# Editing a minibinder against a nuclear transport factor 2 family protein

The target is a nuclear transport factor 2 family protein from Nocardiaceae, possibly a single domain of it.

Target sequence: MIGGDDWSEVQHLQAQFGRALDTGDFEALREIFTADVEYTSGGSTKSGIDALVASFIGRASAPRTTRHLPGPPVVVAHTGDAIDTVLTCVAWAAHSEPVAQAAEVYMVADFHDTYRRTPEGWRISARRIVPVLRNAALAPRPVGAPT

Starting binder: MEEKYEKLKKYYEEEQDFIDKKLKKYAKENGLELNEDGEVIIDDYDDLYNVFSDIVQKLGDSPEDMVELYKLVYKFLEENYDEIIEKLIEVVKE

Predicted starting complex, target first:
Amino acid sequence: MIGGDDWSEVQHLQAQFGRALDTGDFEALREIFTADVEYTSGGSTKSGIDALVASFIGRASAPRTTRHLPGPPVVVAHTGDAIDTVLTCVAWAAHSEPVAQAAEVYMVADFHDTYRRTPEGWRISARRIVPVLRNAALAPRPVGAPT
Amino acid sequence: MEEKYEKLKKYYEEEQDFIDKKLKKYAKENGLELNEDGEVIIDDYDDLYNVFSDIVQKLGDSPEDMVELYKLVYKFLEENYDEIIEKLIEVVKE
Repeated sequence: MIGGDDWSEVQHLQAQFGRALDTGDFEALREIFTADVEYTSGGSTKSGIDALVASFIGRASAPRTTRHLPGPPVVVAHTGDAIDTVLTCVAWAAHSEPVAQAAEVYMVADFHDTYRRTPEGWRISARRIVPVLRNAALAPRPVGAPT
Repeated sequence: MEEKYEKLKKYYEEEQDFIDKKLKKYAKENGLELNEDGEVIIDDYDDLYNVFSDIVQKLGDSPEDMVELYKLVYKFLEENYDEIIEKLIEVVKE
């Protein structure tokens, strides 16, 4: 069982992640993840925070509005320096500016996360995303992407 | 931008063992199968984007360089889609 201050910090990091993606403030991810993060989605792993941030910037598209709604994490293992969790995140999207008229659920995915204690607080050191529900029509559409 | 795109294309052409390994992993993890017409169906180009994003991590010299390369992965996939699908069909047949 993790302490209440650690629990609050873990939940705050998840909210910050959703906000970073939803506002396009991808540099904020550097305060959420460790520098050596391993971020796995779609069979590919971004190794290190520079690659992760670049990938979000590179795949971003406009017009597109999202809201990422992380559920509460379930702690599945912990030590004094590491916390493993699973949560479900619901992402809504639309290919329009806010207020978006045709927003739908884009993805429901399970996040398998590892947190590591750092001098600045807890940071996410590993994430593996397991899609449960997906609407491919709502994925980002960078320049040159098929429609 | 043209120079960086040619780097992606050259890497793809020269590093086929690496590409094949990535496509095999993708096919296995996604349970890809041939339909009745002998084709594989990809319903989300974002999944293919992720397969090829590992090339960017090998080619990028800086965070800014990686941003440009990640944007170009989608263009690359569009222009090489038929060849990539044929590779996936061969992988699934194995």

All structures and binding outcomes here are computed, not measured.

## Variant 1

Q: Binder Tyr70 rests against target Lys46, Ala54 and Ser55. What does changing tyrosine 70 to leucine do?

A: The edit is predicted to be very harmful, so the starting design remains the current lead. No reliable binding pose emerges. Leucine may be too small to cover the same surface.

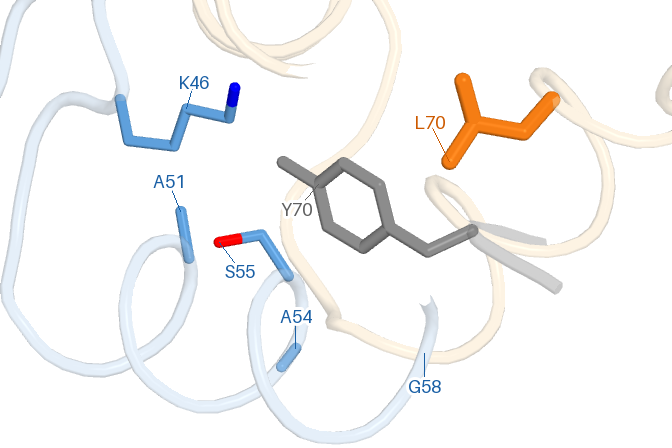
Tyrosine 70 (gray) to leucine (orange), overlaid on the earlier pose, with target Lys46, Ala54 and Ser55 (blue). The close-ups each come from a single predicted structure, whose polar contacts are dashed; a bond that most other predictions lack is treated as absent in the text.

## Variant 2

Q: Binder Asp46 forms a salt bridge with target Arg59, Asp54 hydrogen-bonds to target Ser44, and Glu78 grazes target Gly144 and Pro146. What about aspartate 46 to glutamate, aspartate 54 to lysine and glutamate 78 to aspartate?

A: The set is predicted to be harmful and is dropped. Glu46 keeps the bridge and Asp78 touches target Gly144, but Lys54 holds no steady contact, perhaps repelled by target Lys46.

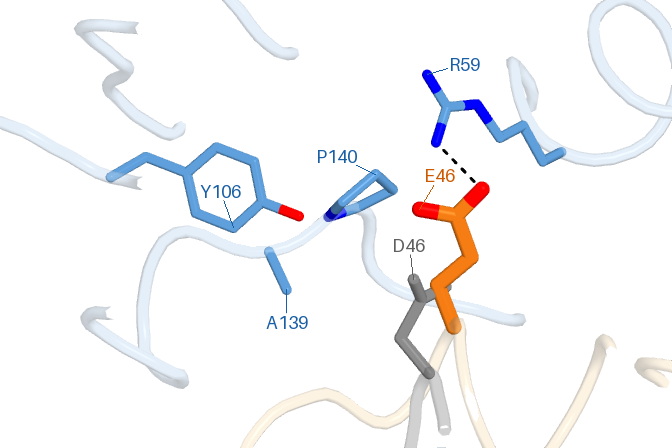
Aspartate 46 to glutamate, with target Arg59 and Tyr106.

## Variant 3

Q: Binder Glu29 brushes target Gly43, while Val91 has no lasting contact. How do glutamate 29 to asparagine and valine 91 to isoleucine fare?

A: Predicted to be helpful, the pair enters the current lead. Elsewhere, binder Asp54 settles against target Ser44, and Asn50 loses a hydrogen bond to target Lys46. The contacts do not clearly explain the gain.

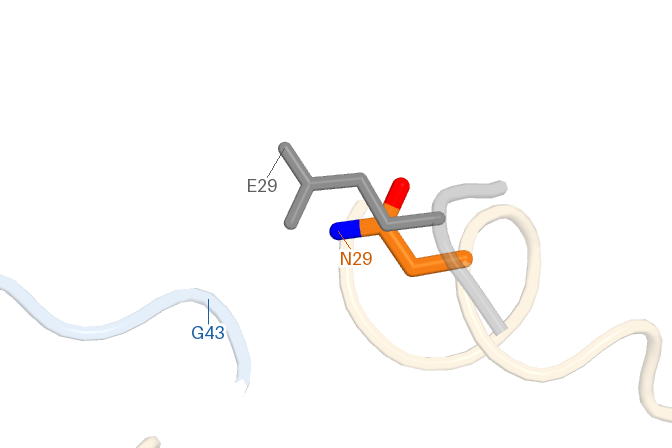
Glutamate 29 to asparagine, with target Gly43.

## Variant 4

Q: What follows from changing the binder's tyrosine 70 to lysine, where it meets target Lys46, Ala54 and Ser55?

A: This is predicted to be severely harmful and is discarded. The binder cannot be placed reliably. A flexible, positive side chain probably substitutes poorly for a ring beside target Lys46.

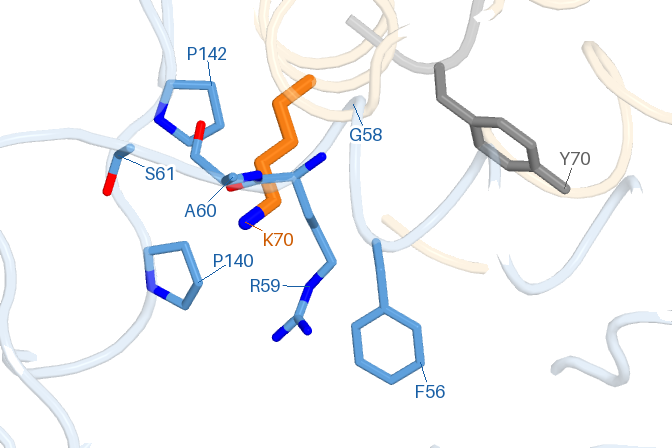
Tyrosine 70 to lysine, overlaid on the earlier pose, with target Gly58 and Arg59.

## Variant 5

Q: Binder Val67 touches target Ala54 and Ile57, Tyr70 covers target Lys46, Ala54 and Ser55, and Tyr74 meets target Pro142 and Ala145. What about valine 67 to glycine, tyrosine 70 to glycine and tyrosine 74 to phenylalanine?

A: The current lead stays, as the combination is predicted to be very harmful. No dependable complex forms. The glycines remove packing surface and may loosen the helix.

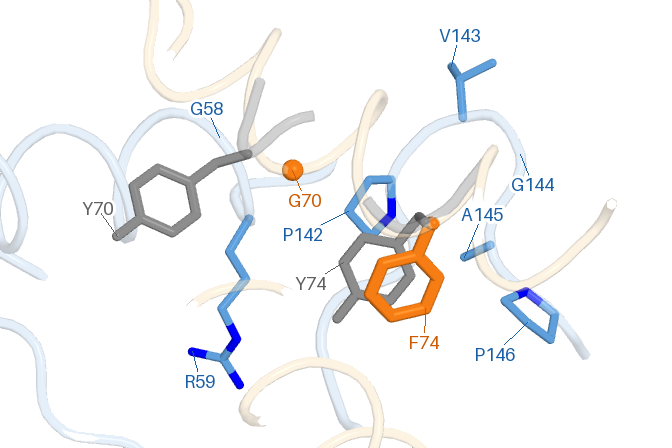
Tyrosine 74 to phenylalanine and tyrosine 70 to glycine, overlaid on the earlier pose, with target Arg59 and Pro142.

## Variant 6

Q: Binder Asp46 pairs with target Arg59 and Arg134, Asp47 skims target Gly42, and Tyr49 leans on target Arg59. What comes of aspartate 46 to glutamate, aspartate 47 to valine and tyrosine 49 to histidine?

A: Together they are predicted to be harmful and are left behind. Glu46 trades its salt bridges for a hydrogen bond to target Tyr106, while Val47 and His49 lack steady contacts. A looser hold on the arginines may contribute.

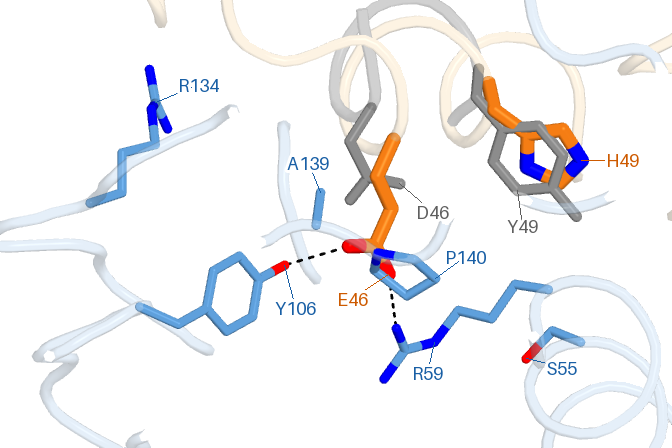
Aspartate 46 to glutamate and tyrosine 49 to histidine, with target Arg59, Tyr106 and Arg134.

## Variant 7

Q: Binder Pro63 touches target Asp50, while Asn35 and Glu94 have no stable contacts. How do asparagine 35 to threonine, proline 63 to tyrosine and glutamate 94 to glutamine fare?

A: The trio is predicted to be helpful and is carried forward. Tyr63 hydrogen-bonds to target Glu27 and spreads over target Asp50, Val53 and Ala54. Its greater reach is the likeliest cause, since the other edited positions still lack contacts.

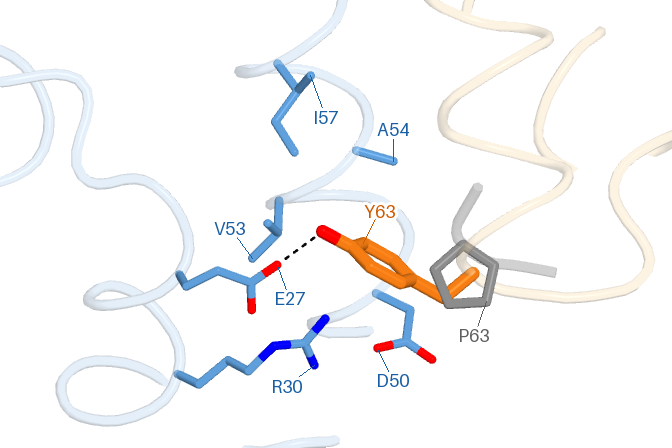
Proline 63 to tyrosine, with target Glu27, Asp50, Val53 and Ala54.

## Variant 8

Q: Binder Met66 lies against target Asp50 and Ala51. What does methionine 66 to isoleucine do?

A: Predicted to be very harmful, the edit is dropped. The pose becomes uncertain. Isoleucine branches close to the backbone and may not fit where slender methionine does.

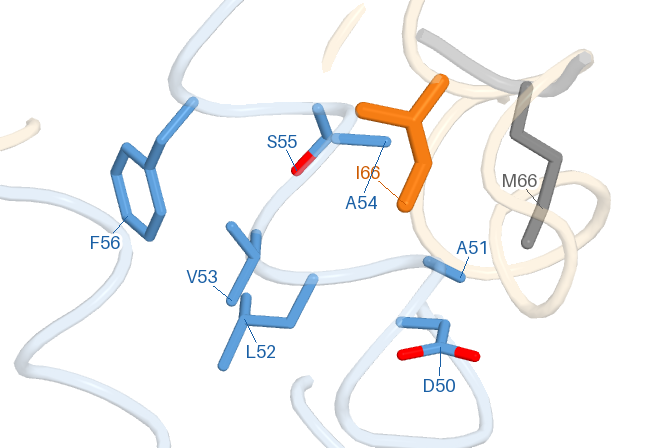
Methionine 66 to isoleucine, overlaid on the earlier pose, with target Asp50 and Ala51.

## Variant 9

Q: Asp43, in a binder loop, just reaches target Ala136. What about aspartate 43 to glutamate?

A: It is predicted to be harmless, with no real gain, and is not kept. Glu43 retains the charge and the glancing contact. Binder Asp47 loses its salt bridge to target Arg134, apparently at little net cost.

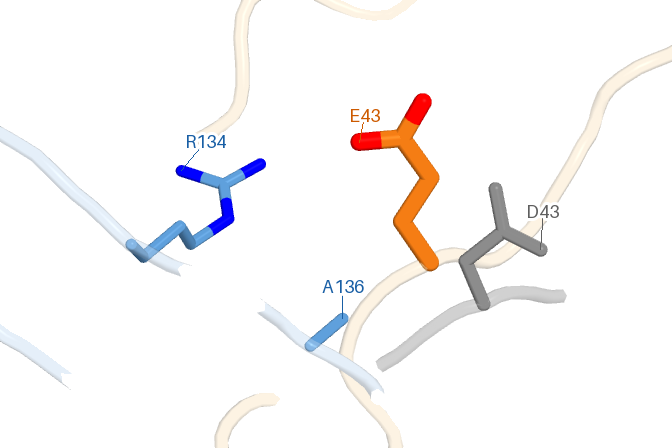
Aspartate 43 to glutamate, with target Arg134 and Ala136.

## Variant 10

Q: Binder Lys25 touches target Gly43, and Tyr70 covers target Ala54 and Ser55. What follows from lysine 25 to leucine with tyrosine 70 to leucine?

A: The pair is predicted to be severely harmful and is discarded. No trustworthy pose appears. Leu70 alone did the same in variant 1, so it probably suffices here.

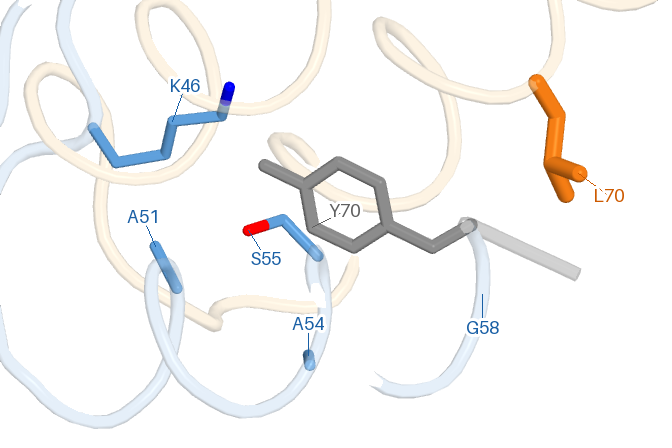
Tyrosine 70 to leucine, overlaid on the earlier pose, with target Ala54 and Ser55.

## Variant 11

Q: Binder Tyr63 engages target Glu27, Asp50, Val53 and Ala54, while Asp20 and Thr35 lack steady contacts. What about aspartate 20 to phenylalanine, threonine 35 to asparagine and tyrosine 63 to proline?

A: These are predicted to be very harmful together, and the current lead stands. Pro63 reaches only target Asp50, and binder Tyr49 loses hydrogen bonds to the target backbone. This supports a role for Tyr63 without isolating it.

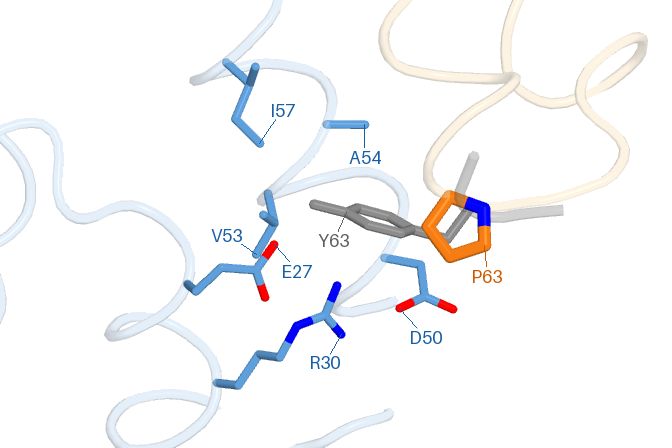
Tyrosine 63 to proline, with target Glu27, Asp50 and Val53.

## Variant 12

Q: Glu36, in a binder loop, has no lasting target contact. How does glutamate 36 to lysine fare?

A: The edit is predicted to be helpful and joins the current lead. Lys36 makes no steady contact either. Binder Lys22 and Val51 gain contacts with target Gly43, and Tyr45 with target Pro146, while other contacts disappear. Any benefit seems indirect.

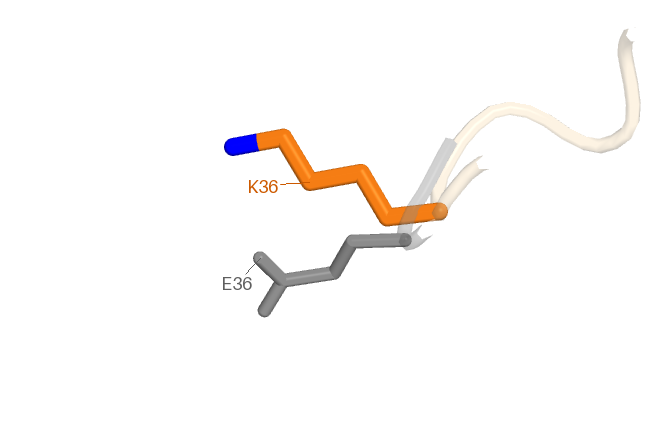
Glutamate 36 to lysine, with no target residue near enough to draw.

## Variant 13

Q: Binder Ser53 hydrogen-bonds to target Lys46, Gln57 bonds to the backbone of target Thr45 and Ser47, and Tyr70 covers target Lys46, Ala51, Ala54 and Ser55. What comes of serine 53 to threonine, glutamine 57 to histidine and tyrosine 70 to arginine?

A: The set is predicted to be very harmful and is dropped. No reliable pose is found. Earlier variants point toward the loss of Tyr70, though the other edits may contribute.

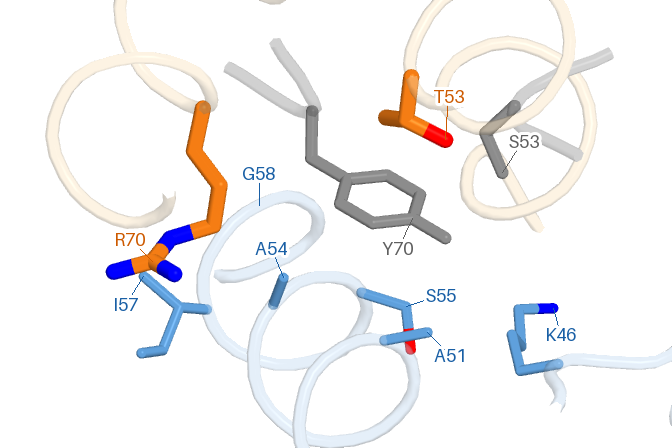
Tyrosine 70 to arginine and serine 53 to threonine, with target Lys46 and Ala54.

## Variant 14

Q: Binder Tyr63 hydrogen-bonds to target Glu27, while Ile85 has no stable contact. What about tyrosine 63 to phenylalanine with isoleucine 85 to leucine?

A: Neither is kept, because the pair is predicted to be harmful. Phe63 preserves the packing against target Asp50, Val53 and Ala54 but loses the hydrogen bond, suggesting that the hydroxyl matters.

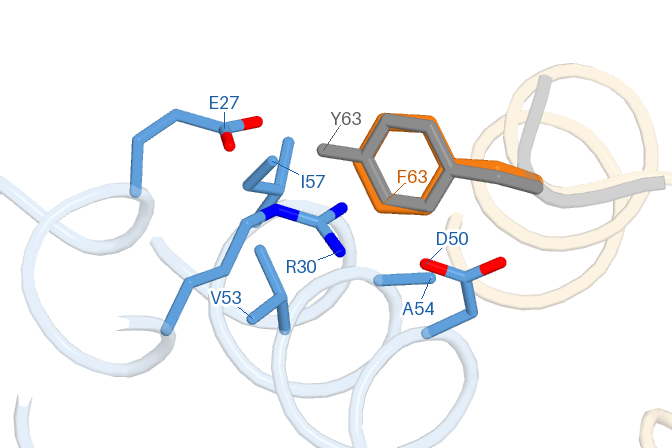
Tyrosine 63 to phenylalanine, with target Glu27, Asp50 and Val53.

## Variant 15

Q: Binder Ile19 lacks steady contacts, while Tyr70 spans target Lys46, Ala51, Ala54 and Ser55. How do isoleucine 19 to phenylalanine and tyrosine 70 to phenylalanine fare?

A: Predicted to be severely harmful, the pair is discarded. The binder's placement becomes unreliable. Position 70 may need its hydroxyl, or bulky Phe19 may disturb the fold.

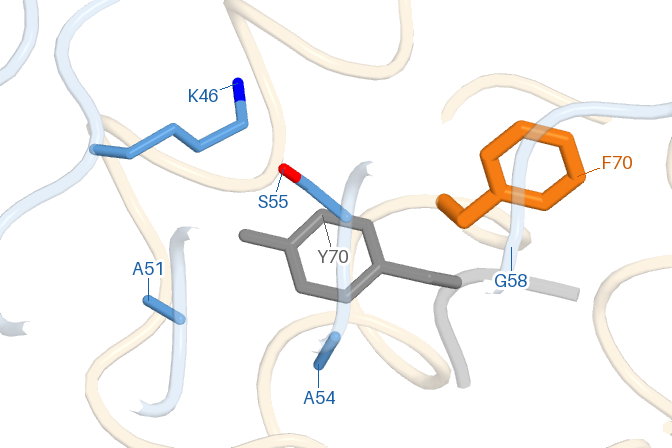
Tyrosine 70 to phenylalanine, overlaid on the earlier pose, with target Lys46, Ala54 and Ser55.

## Variant 16

Q: Binder Tyr49 leans on target Arg59, while Ser53 and Tyr63 hydrogen-bond to target Lys46 and Glu27, respectively. What about tyrosine 49 to arginine, serine 53 to threonine and tyrosine 63 to tryptophan?

A: The combination is predicted to be very harmful and is left behind. Thr53 and Trp63 lose those hydrogen bonds, and Arg49 brings a like charge close to target Arg59. Any of these could contribute.

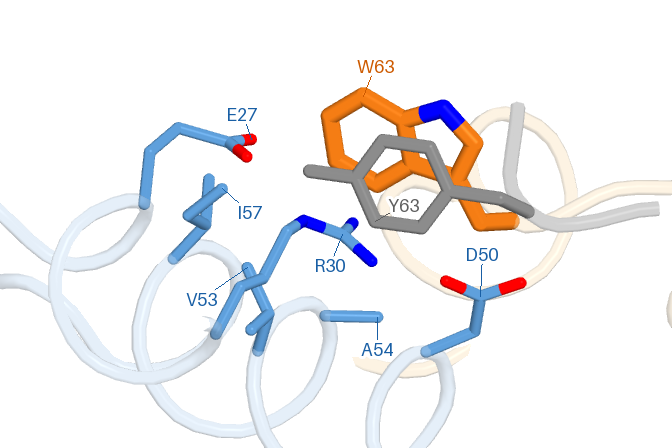
Tyrosine 63 to tryptophan, with target Glu27, Asp50 and Ile57.

## Variant 17

Q: Binder Gln57 hydrogen-bonds to the backbone of target Thr45 and Ser47, while Glu83 has no lasting contact. What follows from glutamine 57 to methionine and glutamate 83 to lysine?

A: The pair is predicted to be harmless but no better, so the current lead stays. Met57 lies against target Lys46, Ser47 and Ala51, and this packing may offset the lost bonds.

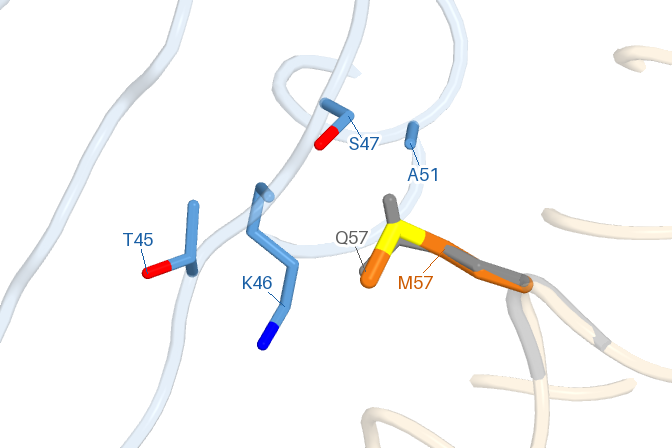
Glutamine 57 to methionine, with target Thr45, Lys46, Ser47 and Ala51.

## What this target wants from a binder

The best design is variant 12, predicted to be far better than the start. It carries the edits of variants 3, 7 and 12: Asn29, Thr35, Lys36, Tyr63, Ile91 and Gln94.

Final binder: MEEKYEKLKKYYEEEQDFIDKKLKKYAKNNGLELTKDGEVIIDDYDDLYNVFSDIVQKLGDSYEDMVELYKLVYKFLEENYDEIIEKLIEIVKQ

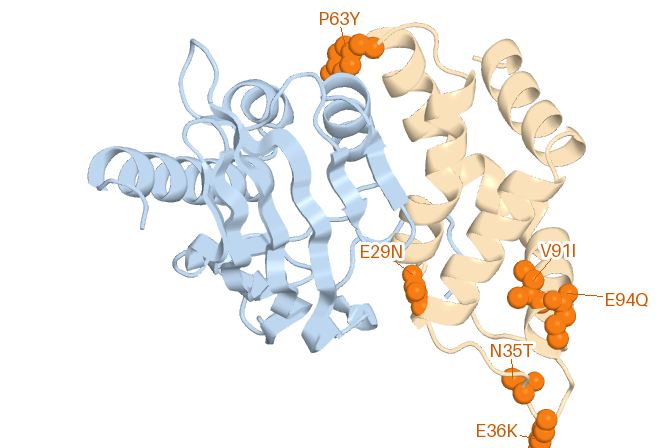
The final complex, with the target pale blue, the binder pale orange and side chains that differ from the start as orange spheres.

The predictions favor a binder helix that lays Tyr63, Met66, Val67 and Tyr70 against the target helix spanning Asp50 to Ser55. The evidence is firmest for Tyr70 and unbranched Met66, where single edits are very harmful. Position 63 appears to want both a ring and a hydroxyl that reaches target Glu27.

On the neighboring binder helix, they favor Asp46 facing target Arg59 and Arg134, Tyr49 against target Arg59, and small polar Ser53 and Asp54 beside target Ser44 and Lys46, although these positions were only edited in combinations. Binder position 57 accepts glutamine or methionine.

The predictions argue against replacing binder Tyr70, placing isoleucine at 66 or returning to proline at 63. More tentatively, they disfavor positive charges at binder positions 49 and 54, next to the target's own.